# Designing a minibinder against the fimbrin CH domain

A loop tyrosine, followed directly by a proline, marked the site considered here on the calponin-homology (CH) domain of fimbrin, an actin-bundling protein from Dictyostelium discoideum. Every structure below was modelled, and every outcome was a prediction drawn from such a model rather than a measurement.

Target sequence: TREEKTFRNWMNSLGVDPFVNNLYEGTYDGLILIQLFDKIYPGLVDHKKVNYPPYKAMGAEMKKIENCNYAIQLGKDCKYSLVGIDGKNVYDKNKTLTLSILWQLMRGHV

Starting minibinder, 85 residues: SMEIVRETEEILRELRRMPPDDGKVGLLIYRVDAKMKRLISMTRDPEELKREYEEIVELKGLREIVRRAERLARRLRRVLRRDAQ

This is the structural model for those sequences.
């Protein structure tokens, strides 16, 4: 959609790495969302709390969900409206919740 | 592809200067990994380079990983220039 293209272009303009080609495939493991928080709010992210790849095949899903939970917590720390949302929602590529987080990040950037 | 090589080399230089226990080491390794895989996939015969890279990522020390990855990046620069002709 046009909305999804706008978010992709914005995220990539901030220099997220790797480049985001598909909004939900690019964000479901939590790592790009964490990068966005790091770029918008310098000093906020504690990188020692982040599960960076490579992952063992057993446990990879849990590590990714943990990253998503950390991204949600970062949003709550920034006073985002995320009540009742957990990392599993992001990991499951829930479009409404993912877009809500991205919208709030974009607002925080301006 | 030469832009990706430059980006990879810049990140490796940053890693070389970084304390091994710095919280951002994982992020920089993640970024290098994605770029290396992309560069290798762009070569005419990627299988040997893929195996070499897999050996590098299994090394136990950050300094040795960075040193070997820098060497591979220089090789990739040469290979990709040749392949572009």
């Amino acid at each position: 959609t046009r909305e999804e293209k706008t978010f992709r272009n914005w995220m990539n303009s901030l220099g997220v790495d790797p480049f985001v080609n598909n909004l939900y495939e690019g964000t479901y493991d939590g790592l790009i969302l964490i990068q966005l928080f790091d770029k918008i709010y310098p000093g906020l992210v504690d990188h020692k709390k982040v599960n960076y790849p490579p992952y063992k095949a057993m446990g990879a899903e849990m590590k990714k969900i943990e990253n998503c939970n950390y991204a949600i917590q970062l949003g709550k720390d920034c006073k985002y409206s995320l009540v009742g949302i957990d990392g599993k929602n992001v990991y499951d590529k829930n479009k409404t919740l993912t877009l809500s987080i991205l919208w709030q990040l974009m607002r925080g950037h301006v | 592809s030469m832009e990706i090589v430059r980006e990879t080399e810049e990140i490796l230089r940053e890693l070389r200067r970084m304390p091994p226990d710095d919280g951002k080491v994982g992020l920089l390794i993640y970024r290098v990994d994605a770029k290396m895989k992309r560069l290798i996939s762009m070569t005419r015969d990627p299988e040997e380079l893929k195996r070499e890279y897999e050996e590098i990522v299994e090394l136990k020390g950050l300094r040795e990983i960075v040193r070997r990855a820098e060497r591979l990046a220089r090789r990739l620069r040469r290979v990709l220039r040749r392949d572009a002709q």

Each candidate carried one change, chosen by a script, and was compared with the reference, meaning the best design up to that point.

## 1. G26K

Lysine replaced G26 in the binder's second helix. The starting design had no reliable placement on the target, so the glycine had no assignable contacts. The predicted verdict on G26K was reduced binding. The candidate could not be placed either, which left the loss unexplained, and the start remained the reference.

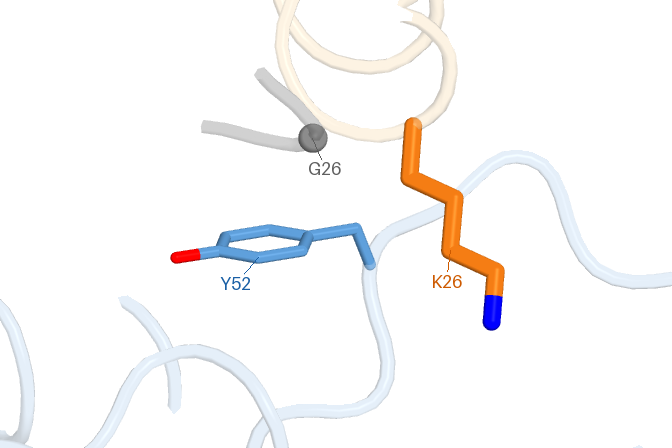
G26K near target Y52, with the old side chain in gray, the new one in orange and the target in blue. Throughout, dashed lines are the polar contacts of just the one model drawn; only those that persist from model to model count as bonds in the text.

## 2. K24N

Binder K24, in the same helix and also without known partners, became asparagine. K24N was expected to lower affinity for the target and was dropped. It removed a positive charge, but with the docking still uncertain, no contact could be blamed.

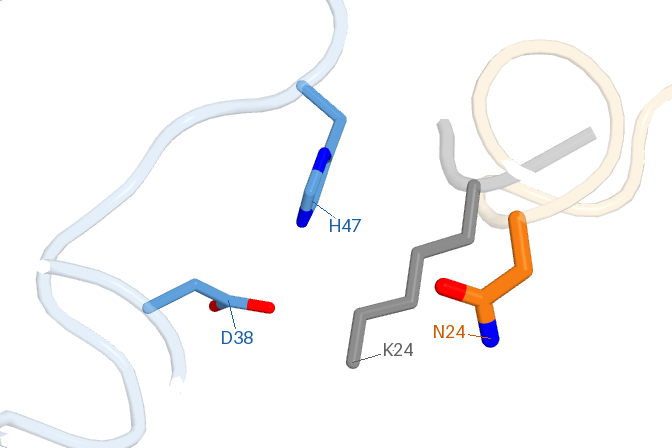
K24N with target D38 and H47.

## 3. A34V

Further along helix 2, binder A34, whose contacts were likewise undefined, became the bulkier valine. What A34V did to predicted binding was weaken it. Again no dependable complex emerged. Valine suits helices less well than alanine, which may have contributed.

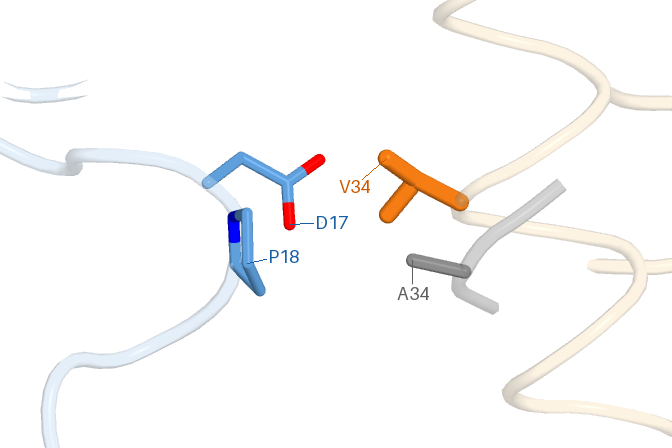
A34V with target D17 and P18.

## 4. L27Y

Tyrosine replaced L27 in helix 2 of the still unplaced binder. The computed verdict was improved binding, and this candidate became the reference. The binder now took a definite position, with its Y27 against target Q35, H47 and Y52. A broad ring with a polar tip probably suited this patch of amide and aromatic side chains.

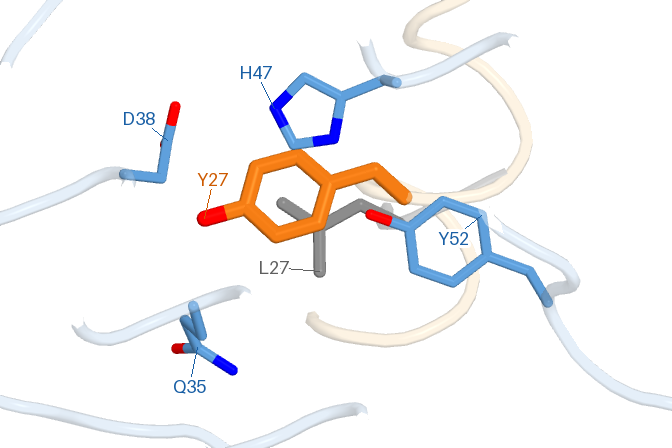
L27Y with target Q35, D38, H47 and Y52.

## 5. P19S

Binder P19, a loop residue with no consistent target contact, became serine. P19S was expected to raise affinity and was carried forward. The serine made no lasting contact either, so the interface did not explain the gain. A more flexible loop may have let helix 2 settle better.

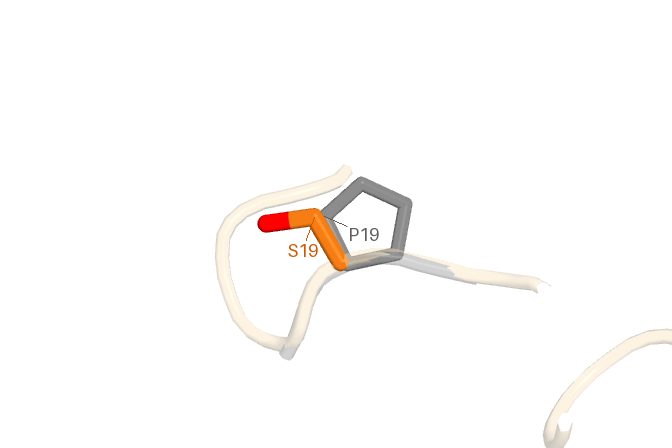
P19S, with no target residue near enough to draw.

## 6. G26K

Lysine again replaced binder G26, now alongside L27Y and P19S. In this reference the glycine only grazed target Y52. What G26K did to modelled binding was strengthen it greatly, and it joined the reference.

Binder K26 lay against target Y52, plausibly covering the ring with the hydrocarbon part of its side chain. The same change had hurt in candidate 1, which suggested that lysine paid off only once the helix was positioned beside that ring.

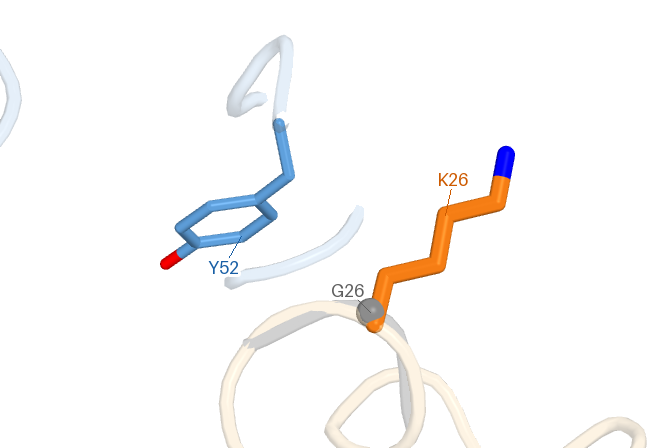
G26K beside target Y52.

## 7. Y27Q

Binder Y27, which rested on target Q35, H47 and Y52, became glutamine. The predicted verdict was sharply reduced binding, so tyrosine stayed. Glutamine still reached target H47 and Y52 but lost Q35. Its flexible amide was probably a poor substitute for a ring against the two aromatic partners.

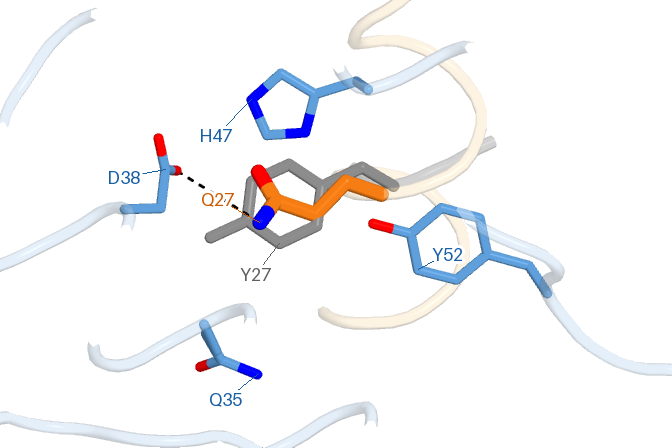
Y27Q with target Q35, D38, H47 and Y52.

## 8. R38V

Valine replaced binder R38, a helix 2 residue that leaned on target F19. R38V was expected to lower affinity and was not kept. Valine found no stable partner, apparently being too short to reach the phenyl ring that arginine had covered.

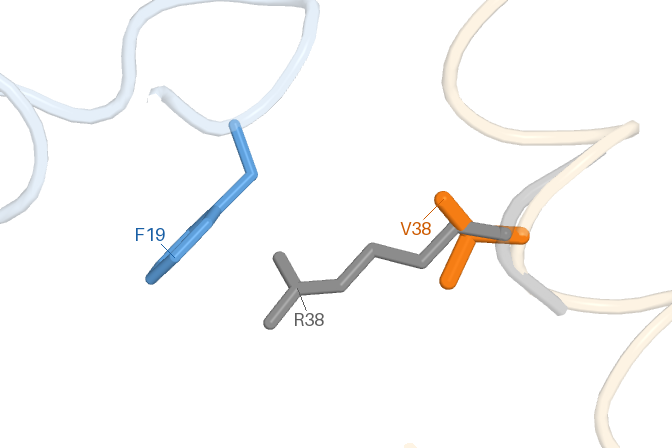
R38V with target F19.

## 9. K35E

Binder K35 in helix 2, which lay against target D17 and formed a salt bridge with it, became glutamate. The effect on predicted binding was to weaken it severely, and the reference stood. Glutamate still touched target D17, setting one negative charge against another, and binder E7 also ended up near that aspartate. Trading attraction for repulsion was the likely cause.

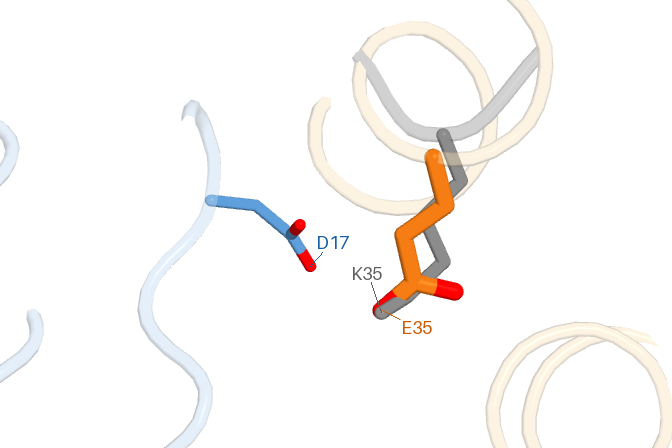
K35E with target D17.

## 10. G23A

Alanine replaced binder G23, in the loop just before helix 2, where glycine brushed target H47 and K48. The modelled verdict was reduced binding, and glycine was retained. Alanine made fuller contact with both residues, so lost packing could not explain the result. The loop may have needed a backbone shape that glycine adopts more easily.

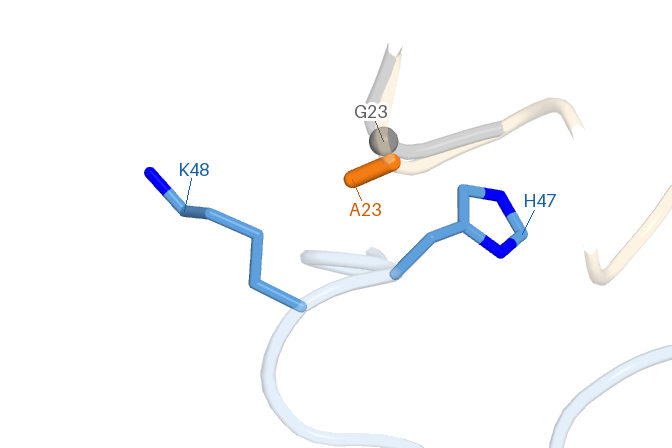
G23A with target H47 and K48.

## 11. Y27I

Binder Y27, the ring against target Q35, H47 and Y52, became isoleucine. Y27I was expected to lower affinity by a wide margin and was discarded. The binder could no longer be docked with confidence. A side chain branched close to the backbone probably could not supply the flat surface that helped seat the helix.

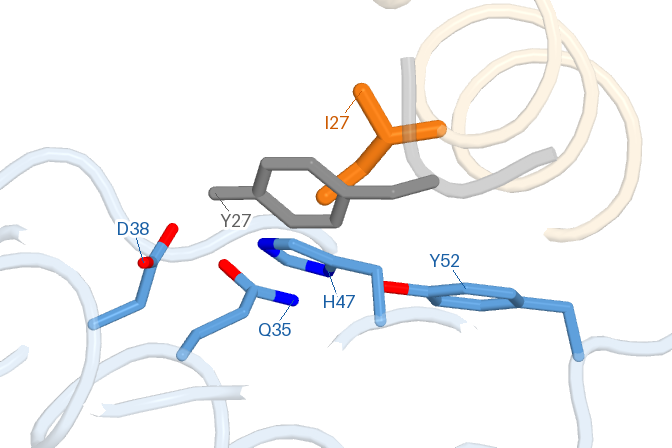
Y27I with target Q35, D38, H47 and Y52.

## 12. R31H

Histidine replaced binder R31 in helix 2. The arginine had hydrogen-bonded to the backbone of target G15 and lain against target D17 in a salt bridge, although it also sat near the positive target K39. What R31H did to computed binding was weaken it greatly, so arginine stayed.

Histidine touched target D17 and Q35 and hydrogen-bonded to D17, but the salt bridge and the G15 bond were gone. Its neighbours shifted too: binder Y27 lost target Q35, while binder Y30 left target P18 to touch D17 and bond to its backbone. The new contacts apparently could not replace arginine's charge and reach.

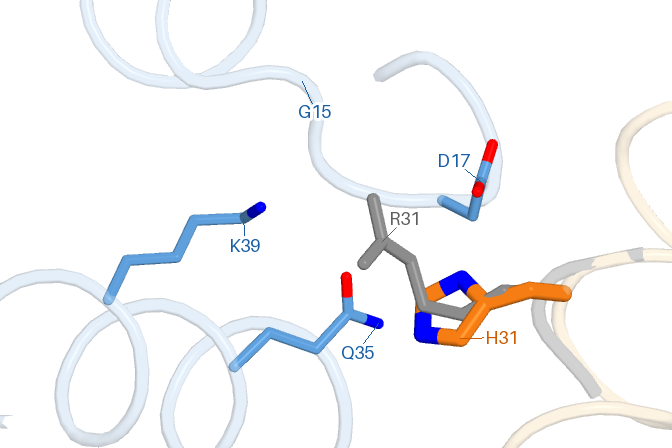
R31H with target G15, D17, Q35 and K39.

## 13. Y27L

Binder Y27, in contact with target Q35, H47 and Y52, was returned to the original leucine. The predicted verdict was reduced binding, and the reference held.

Leucine kept target Q35 and Y52 but missed H47. Elsewhere, binder K24 gained a salt bridge with target D38, and binder A34 lost touch with target D17. The penalty was smaller than with glutamine or isoleucine, perhaps because leucine's nonpolar, forked tip partly imitated a ring.

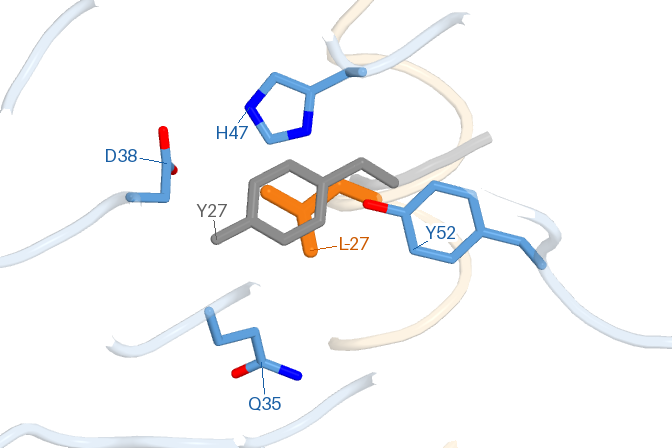
Y27L with target Q35, D38, H47 and Y52.

## 14. Y30R

Arginine replaced binder Y30, which projected from helix 2 among target P18, L31, Y52 and P53. Y30R was expected to lower affinity steeply and was rejected. No trustworthy placement remained from which to read new contacts. That largely nonpolar cluster probably accommodated a ring much better than a charged group.

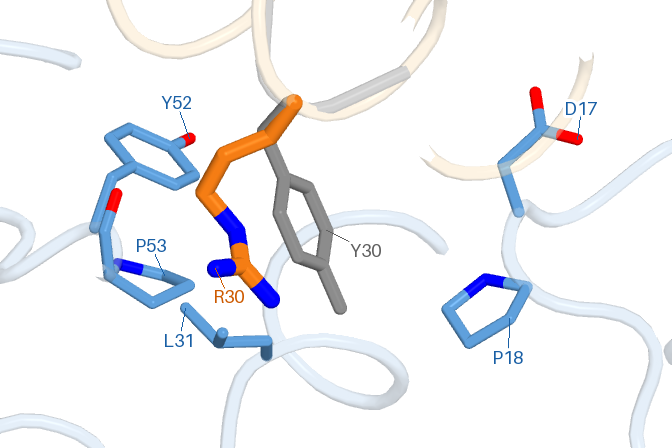
Y30R laid onto the earlier design's pose, with target D17, P18, L31, Y52 and P53.

## 15. R31N

Binder R31, the partner of target D17 and the G15 backbone, became asparagine. What R31N did to predicted binding was weaken it drastically, leaving the reference in place. The model no longer settled on a reliable complex. As with histidine, a shorter side chain without a firm positive charge seemed unable to do arginine's job.

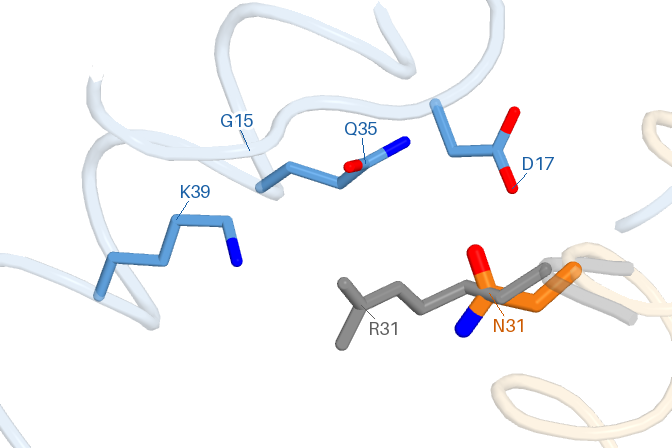
R31N with target G15, D17, Q35 and K39.

## 16. Y27H

Histidine replaced binder Y27, which touched target Q35, H47 and Y52. The computed verdict was essentially unchanged binding, so the reference kept tyrosine. Histidine lost target Q35, held H47 and Y52, and added a hydrogen bond to Y52. Glutamine had touched the same pair and fared far worse, which pointed to the aromatic ring, possibly helped here by the new bond.

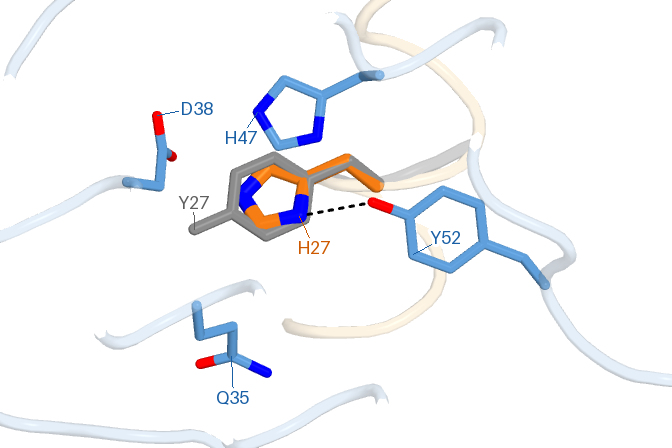
Y27H with target Q35, D38, H47 and Y52.

## The best design

Candidate 6, carrying P19S, G26K and L27Y, was the best overall. It was predicted to bind far better than the start, through a confidently modelled interface along helix 2.

Final sequence: SMEIVRETEEILRELRRMSPDDGKVKYLIYRVDAKMKRLISMTRDPEELKREYEEIVELKGLREIVRRAERLARRLRRVLRRDAQ

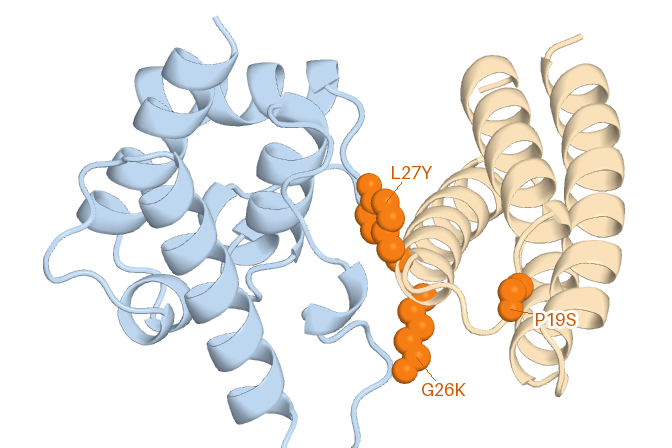
The whole final complex, with the target in pale blue, the binder in pale orange and the side chains that differ from the start as orange spheres.

## What the target wanted from a binder

The predictions favored a helix that met two neighbouring patches with different chemistry. Around target Y52, they favored rings at binder positions 27 and 30: tyrosine or histidine at 27, facing target H47 and Y52, and tyrosine at 30, in the cluster of target P18, L31, Y52 and P53. Lysine at binder position 26 added packing on target Y52, but helped only after L27Y and P19S were present.

Around target D17, they favored long, positive side chains, namely binder R31 and K35. Binder R38 extended the interface to target F19. Binder K24 touched target H47 and binder A34 fitted against target D17 and P18, though these two were varied only before the binder had a defined placement. In the binder's loop, serine was preferred to proline at 19 and glycine to alanine at 23.

The changes most worth avoiding in the binder, by predicted cost, were a negative charge at 35, histidine or asparagine at 31, arginine at 30, and glutamine or isoleucine at 27. Leucine at 27 and valine at 38 carried smaller but clear penalties.